The antibody covers a mixed surface on a bacterial RelE/StbE family addiction module toxin: the N-terminal strand, a helical face with an exposed phenylalanine, and an aspartate-rich turn. All structures and effects described here come from computation, with none measured in an experiment.

Target sequence: MLIIESKRFTDELNSICDFIAKDSINRAIAFQQELKSKLDNIAFMPYLNRKSIKFNDENIRDFIFKGYVIPYLIDDDKIVILGIYKRNLWNK

Starting antibody Fv: VH: EVQLVQSGAEVKKPGSSVKVSCKASGGTFSNFVISWVRQAPGQGLEWMGGILPSSGLTNYAQKFQGRVTITADESTSTAYMELSSLRSEDTAVYYCARKPVREYEGTELVISWGQGTLVTVSS VL: NFMLTQPHSVSESPGKTVTISCTRSSGSIGRRSVYWYQQRPGSAPTTVIYRNDERLSGVPDRFSGSIDSSSNSASLTISGLKTEDEADYYCQSKDDNGEYKVFGGGTKLTVL

Predicted structure:
């Protein structure tokens, strides 16, 4: 399957990385690099992560990474990364 | 243009193993999936498995689970498929193929195939 | 597990239109993309259609792909047949989790 990063995800990730970079530029780079590597794995195992609590859809899954929730949509031969947010800021 | 160049033809005895290589010429395996497909004489295409070289993650067709090992070396842009406990029905042409993991807006999707490697298993 | 069933062979005259079917035995054909491959004798396969109906660069407009949910099948349609279209054609799809690939049995196209 092919991974597509949404604009919302890119904007939210940039905000998170800007916050981390105020403390450590090296930590921000490492965070982004590890996240991208982990997202590529979804191309092999699209359904390994649990069904999204927020969306309640079989084809929307939540990937958990360092306390962040990354919802993604499995649509045909595409995996659309929908966003990234802190787990404790969202209710169902 | 990326070319996938595979190792040469091999003649093997039953019970032995074969290891076929697939090298990306003028390209890389970063952000690509490598698949292995075989074709017995006069028969159709059969998927064997694949690898994501950046992480080393693999998946194998159930038929080949336990006999096939797929590996990759990003530094040399080379993937390998090893098939053990060879039988006469493993006589086939073995192909590698490379497909992107990511789709970028405004870019052309490129899928490359190797030239094939004939493996003959005979007593 | 599932199977993709194709006719063993089809034939048609130059300039005519042919359709090659690809029927999925279980699960919905619409859940996972269908790819189509062309293989001329003595050559490696090439990809002609990806994601059901999208042509790769360099593939003529006379090649088209479609999905029919009611028959649980995909189709490759080749209009304006040319002698150079004579080849074996394979469909391919994935299991419902998108992890395993399955090829159809292949169809030999003869242009007479």
């Amino acid at each position: 399957m092919l991974i597509i990063e949404s604009k919302r995800f890119t904007d939210e990730l940039n905000s998170i990385c800007d916050f981390i970079a105020k403390d450590s530029i090296n930590r921000a780079i490492a965070f982004q690099q590890e996240l991208k590597s982990k997202l590529d794995n979804i191309a092999f195992m699209p359904y390994l992560n649990r069904k999204s609590i927020k969306f309640n859809d079989e084809n929307i899954r939540d990937f958990i990474f360092k306390g962040y929730v990354i919802p993604y949509l499995i649509d045909d031969d595409k995996i659309v990364i929908l966003g990234i947010y802190k787990r404790n800021l969202w209710n169902k | 243009e990326v070319q996938l160049v595979q190792s040469g033809a091999e003649v093997k005895k039953p019970g032995s193993s074969v290891k076929v290589s697939c090298k990306a010429s003028g390209g890389t395996f970063s952000n690509f999936v490598i698949s292995w497909v075989r074709q017995a004489p006069g028969q159709g295409l059969e998927w064997m498995g694949g690898i994501l070289p950046s992480s080393g993650l693999t998946n194998y067709a159930q038929k080949f689970q336990g006999r096939v090992t797929i590996t990759a070396d990003e530094s040399t842009s080379t993937a390998y498929m090893e098939l053990s406990s060879l039988r006469s029905e493993d006589t086939a042409v073995y192909y590698c193929a490379r497909k992107p993991v990511r789709e970028y807006e405004g870019t052309e999707l490129v899928i490359s195939w190797g030239q094939g490697t004939l493996v003959t298993v005979s007593s | 597990n599932f199977m993709l069933t194709q006719p063993h062979s089809v034939s048609e005259s130059p300039g005519k239109t042919v359709t090659i079917s690809c029927t999925r035995s279980s699960g919905s054909i619409g859940r996972r993309s269908v790819y189509w491959y062309q293989q001329r004798p003595g050559s490696a396969p090439t990809t002609v259609i990806y994601r059901n109906d999208e042509r790769l660069s360099g593939v003529p407009d006379r090649f088209s792909g479609s999905i029919d949910s009611s028959s649980n099948s995909a189709s490759l349609t080749i209009s304006g047949l040319k002698t150079e279209d004579e080849a074996d054609y394979y469909c391919q799809s994935k299991d419902d989790n998108g992890e395993y690939k399955v090829f159809g049995g292949g169809t030999k196209l003869t242009v007479l």

Numbering is sequential along each chain, and antibody residues are marked heavy-chain or light-chain. At the start, CDR-H2 lies against target D40, N41 and F44, CDR-H3 makes backbone hydrogen bonds with target I3, and the light chain meets the turn at target D76 and D77. Each variant is built on the best design so far, the incumbent, and compared with it.

Heavy-chain L52H is predicted to bind more weakly. The leucine rests against target D40, N41 and F44. The variant cannot be placed reliably, so it is only an inference that a polar ring suits this spot less well.

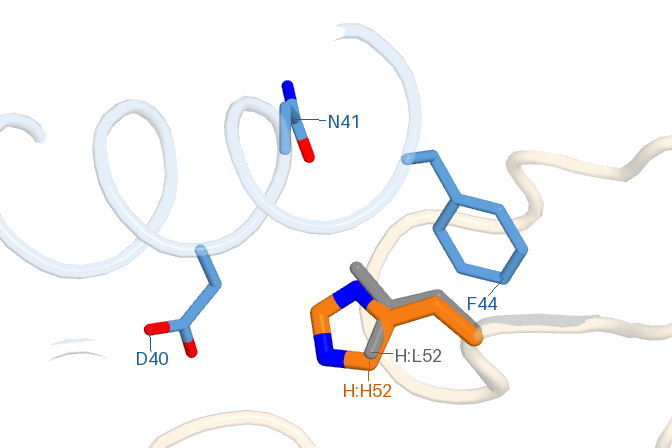
Heavy-chain L52H, laid onto the earlier pose near target D40, N41 and F44, with the old side chain gray, the new one orange and target residues blue. In every panel, a dashed line is a polar contact in that particular model; the description keeps to bonds found in a majority of the models.

Heavy-chain L109W leaves predicted binding about the same and is not kept. Either side chain contacts target L2, while light-chain R51 loses its packing against target D77. There seems to be room for an indole, but no net reward.

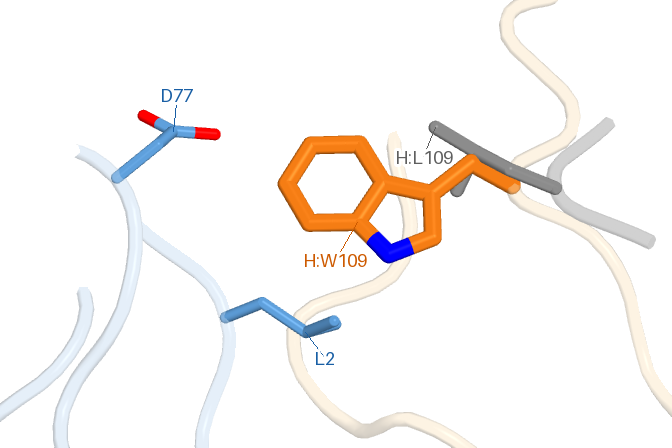
Heavy-chain L109W with target L2 and D77.

Heavy-chain I51Q outperforms in silico and becomes the incumbent. Both residues only graze target F44, so the effect is probably indirect, perhaps through how the loops sit. Heavy-chain L57, V101 and R102 gain packing against target M45, F44 and L39, respectively. In exchange, heavy-chain V101 loses its backbone hydrogen bond with target I3, and heavy-chain R102 its polar links to target E5 and K36.

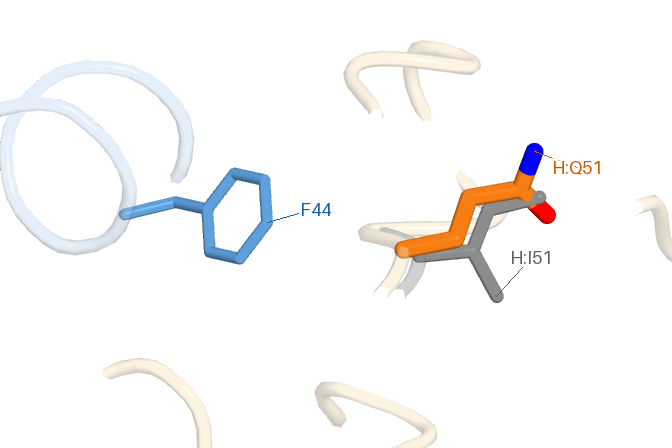
Heavy-chain I51Q near target F44, with the old binder laid onto the new pose.

Heavy-chain V101L is expected to reduce affinity. Valine nestles against target D40, A43 and F44; leucine keeps only D40 of these, although it restores the backbone bond with target I3. Neighboring heavy-chain R102 and E103 also lose packing, suggesting that the longer side chain displaces the loop.

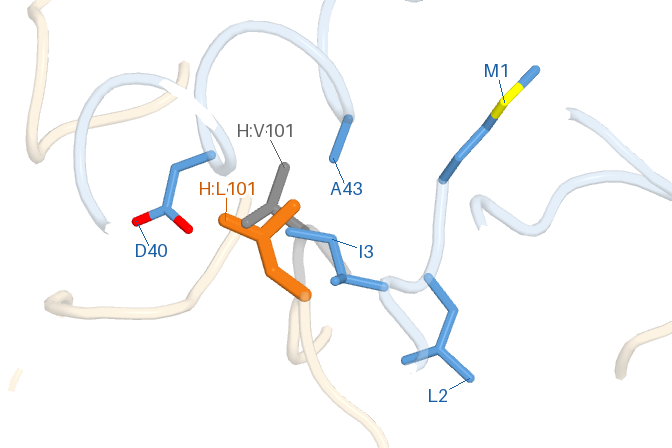
Heavy-chain V101L with target I3, D40 and A43, the old binder laid onto the new pose.

With heavy-chain L52Y, predicted binding is much weaker. Tyrosine still contacts target D40 and F44, but the antibody shifts, and CDR-H3 loses packing against target L39, D40 and A43. The ring may be too bulky to fit without moving the surrounding interface.

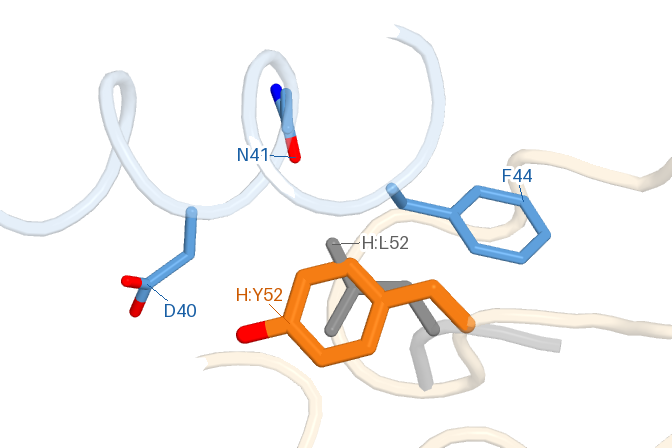
Heavy-chain L52Y beside target D40, N41 and F44.

Heavy-chain L52S is disfavored by the calculation. Serine retains target F44 but no longer reaches D40, and heavy-chain V101 loses target A43 and F44. A new contact between heavy-chain N59 and target M45 apparently cannot replace the nonpolar surface that leucine supplies.

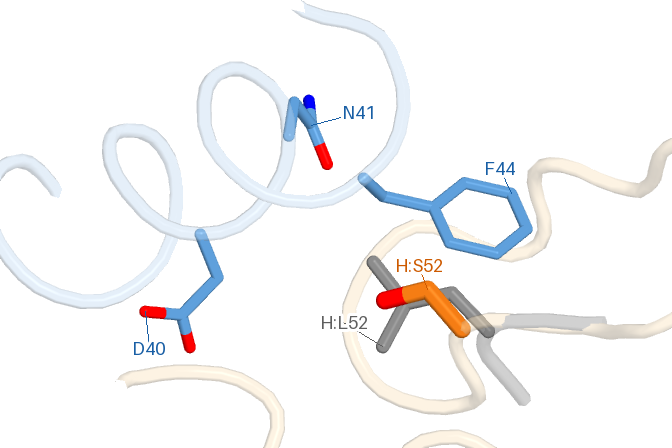
Heavy-chain L52S beside target D40, N41 and F44.

Heavy-chain S54D performs much like the incumbent in silico and is set aside. Serine hardly engages target D40, whereas aspartate puts a like charge near it. Heavy-chain R102 regains its salt bridge with target E5 and its hydrogen bond to the K36 backbone, which may offset both the repulsion and contacts lost elsewhere.

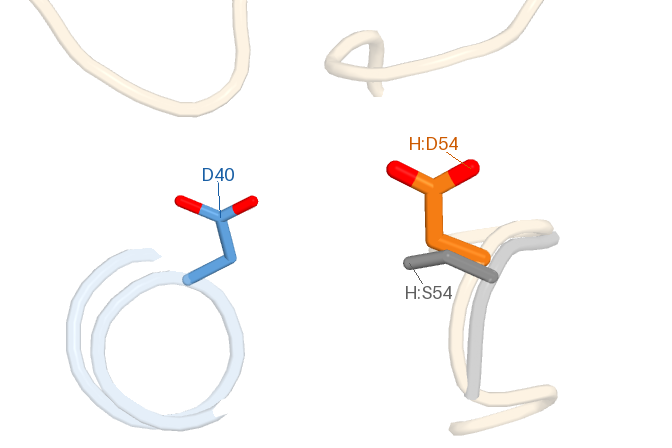
Heavy-chain S54D next to target D40.

The pair heavy-chain L57M/light-chain G30N underperforms in silico. Methionine covers target N41, F44 and M45 just as leucine does, and asparagine, like glycine, only skims target D76. The contacts do not explain the decline, and neither substitution can be singled out.

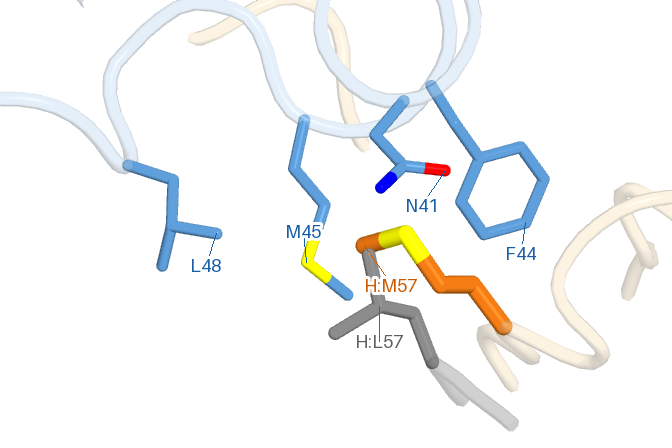
Heavy-chain L57M among target N41, F44, M45 and L48.

Heavy-chain G50V/E103I is predicted to bind more tightly, and both substitutions are carried forward. Valine reaches the ring of target F44, which glycine scarcely meets. Isoleucine keeps the contact with target L2, while its backbone pairs with target I3 and E5 instead of M1 and I3. In the shifted complex, heavy-chain V101 trades target A43 and F44 for the backbone bond with I3, and heavy-chain R102 recovers its salt bridge to target E5. Filling space beside an aromatic ring and placing a β-branched residue in a strand are both plausible benefits, but their shares cannot be separated.

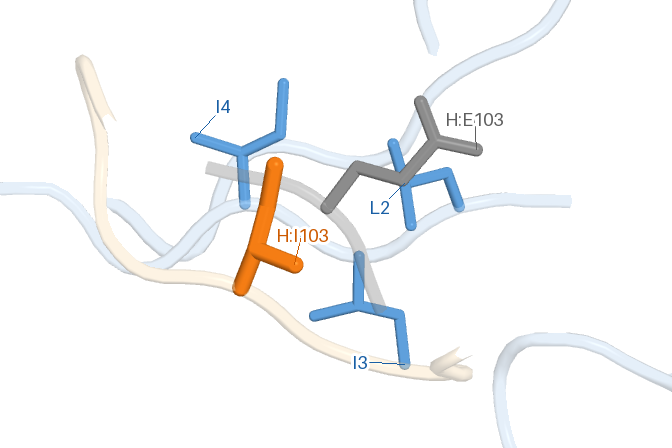
Heavy-chain E103I along target L2, I3 and I4, with the old binder laid onto the new pose.

Heavy-chain P100W is strongly disfavored by the calculation. Proline makes only marginal contact with target L2, and no dependable complex emerges with tryptophan. Proline may shape CDR-H3 for strand pairing, or the indole may simply lack room.

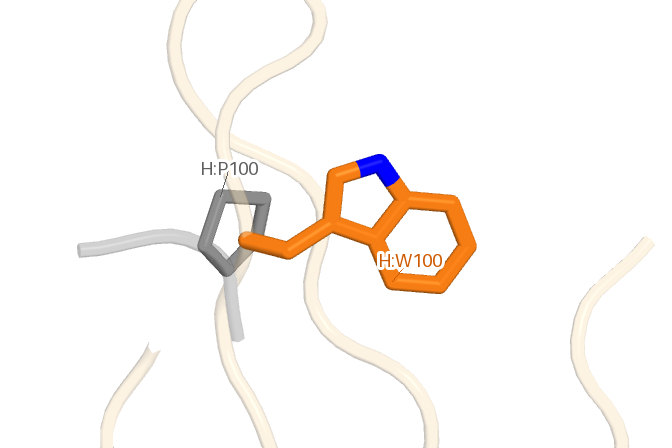
Heavy-chain P100W, laid onto the earlier pose.

For heavy-chain L52I/R102G, predicted binding is far weaker. In the incumbent, the leucine contacts target D40 and F44, while the arginine lies along target I3, E5 and K36 and forms salt bridges with E5 and D40. Glycine cannot supply that link between strand and helix, but the variant's geometry is uncertain and either substitution could be responsible.

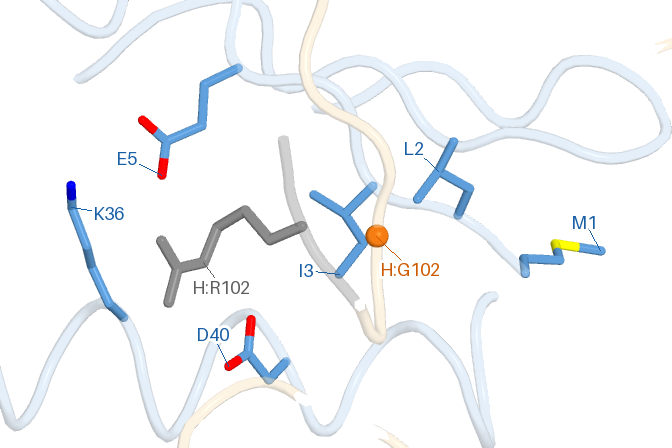
Heavy-chain R102G, laid onto the earlier pose near target I3, E5, K36 and D40.

Heavy-chain S54R is expected to enhance affinity and joins the incumbent. Arginine extends to lie against target S37, which serine only brushes. CDR-H3 also gains packing against target L2, I4 and D40, although light-chain K94 loses its salt bridge with target D77. Since aspartate makes little difference here, reach may be what counts, possibly helped by positive charge near an acidic patch.

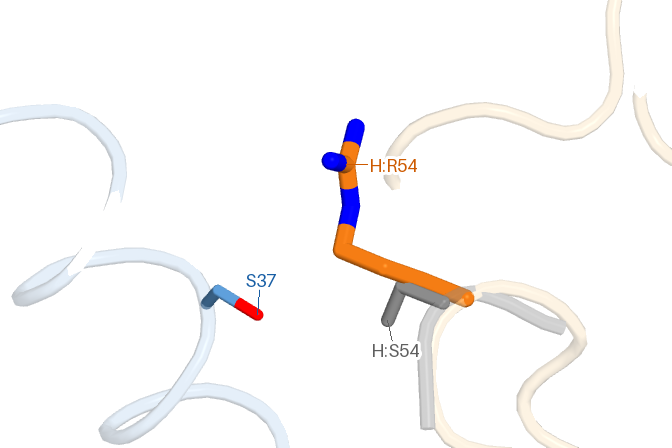
Heavy-chain S54R next to target S37.

Heavy-chain S55T is predicted to bind much more weakly. Serine hydrogen-bonds to target N41, whereas threonine is almost out of contact, and heavy-chain R102 also loses packing against target D40. The added methyl group probably keeps the hydroxyl from taking up the same orientation.

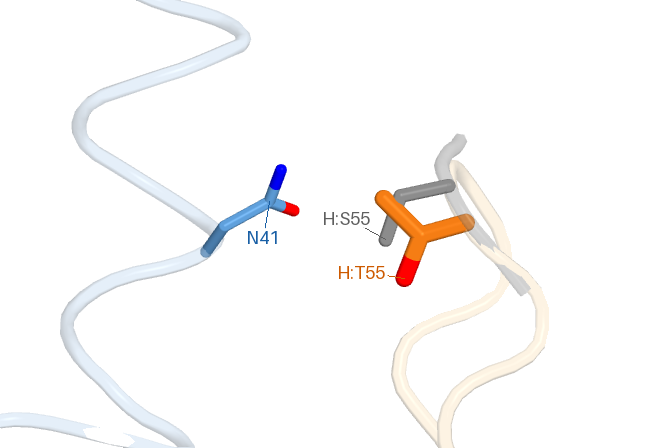
Heavy-chain S55T next to target N41.

On its own, heavy-chain L52I underperforms by a wide margin in silico. Isoleucine keeps target F44 but loses D40. Heavy-chain V33 and V50 also part from target F44, and the hydrogen bond between heavy-chain S55 and target N41 disappears. Branching closer to the backbone seems to upset the whole cluster, even with heavy-chain R102 present.

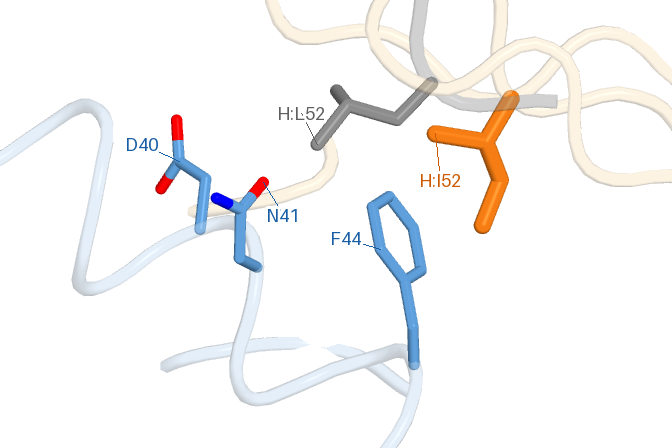
Heavy-chain L52I beside target D40, N41 and F44.

Heavy-chain V101L, repeated on the current incumbent, is expected to reduce affinity sharply. Leucine preserves the backbone bond with target I3 and the contact with D40, and adds packing against I3. However, heavy-chain V33 and V50 lose target F44, and heavy-chain S55 loses its bond to target N41. In both backgrounds, extra length here appears to cost contact with the helix.

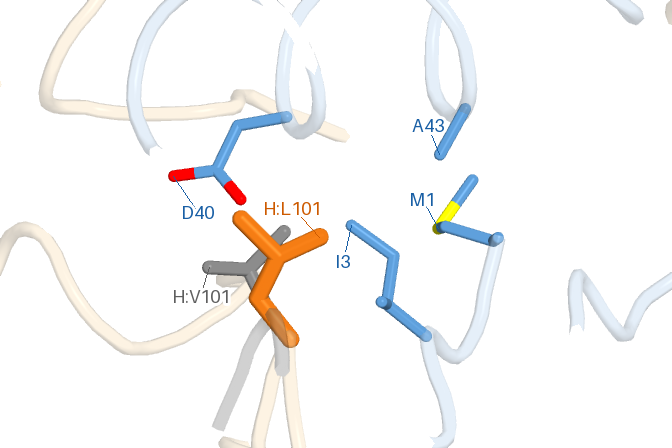
Heavy-chain V101L with target M1, I3, D40 and A43.

Heavy-chain Y104L/light-chain R51S is heavily disfavored by the calculation. Leucine stays against target E5 but lacks tyrosine's hydrogen bond to target K36. Serine gives up arginine's salt bridges with target D75 and D77, and light-chain R32 and S33 lose their polar contacts with target D76, although light-chain K94 regains its bridge to target D77. Poorer charge pairing at the turn is a plausible cause, but neither substitution is tested alone.

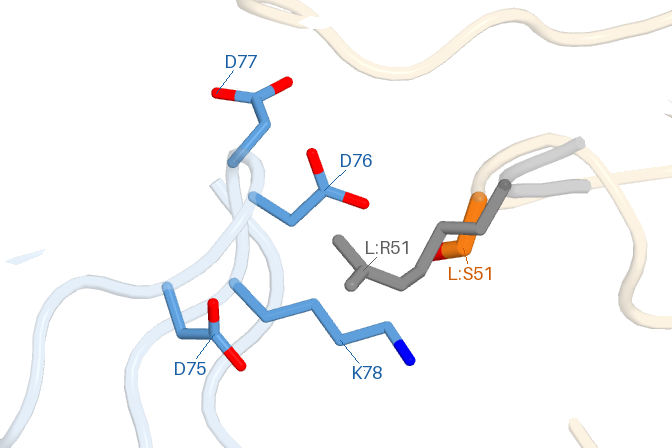
Light-chain R51S facing target D75, D76, D77 and K78.

The best design overall carries heavy-chain G50V/I51Q/S54R/E103I with an unchanged light chain. It is predicted to bind far more tightly than the starting antibody, and its interface is modelled with moderate confidence.

Final sequence: VH: EVQLVQSGAEVKKPGSSVKVSCKASGGTFSNFVISWVRQAPGQGLEWMGVQLPRSGLTNYAQKFQGRVTITADESTSTAYMELSSLRSEDTAVYYCARKPVRIYEGTELVISWGQGTLVTVSS VL: NFMLTQPHSVSESPGKTVTISCTRSSGSIGRRSVYWYQQRPGSAPTTVIYRNDERLSGVPDRFSGSIDSSSNSASLTISGLKTEDEADYYCQSKDDNGEYKVFGGGTKLTVL

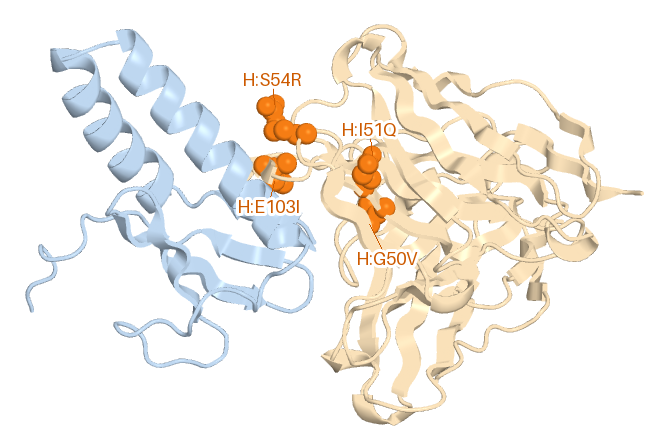
The whole final complex, with the target pale blue, the binder pale orange and side chains that differ from the start as orange spheres.

On the helix, the predictions favor closely fitted aliphatic side chains around target F44, supplied by heavy-chain V33, V50, L52 and L57. Shape matters at heavy-chain 52, where leucine is preferred to histidine, tyrosine, serine and even isoleucine. Nearby, they favor serine at heavy-chain 55 to hydrogen-bond with target N41, arginine at heavy-chain 54 to reach target S37, and glutamine at heavy-chain 51 despite its minimal direct contact.

Along the N-terminal strand, the favored design pairs the CDR-H3 backbone with target I3 and E5. It keeps heavy-chain P100 and the compact V101, uses heavy-chain R102 to bridge target E5 and D40, and sets heavy-chain I103 against target L2 and I4. At the acidic turn, light-chain R32, S33, Y35 and R51 offer positive charge and hydrogen-bond donors.

The predictions argue against tryptophan at heavy-chain 100 and, on the evidence of paired substitutions only, against removing heavy-chain R102, heavy-chain Y104 or light-chain R51. They also warn against assuming that conservative substitutions are safe: heavy-chain L52I, S55T and V101L each carry a large predicted cost in the final design, and each breaks the hydrogen bond to target N41.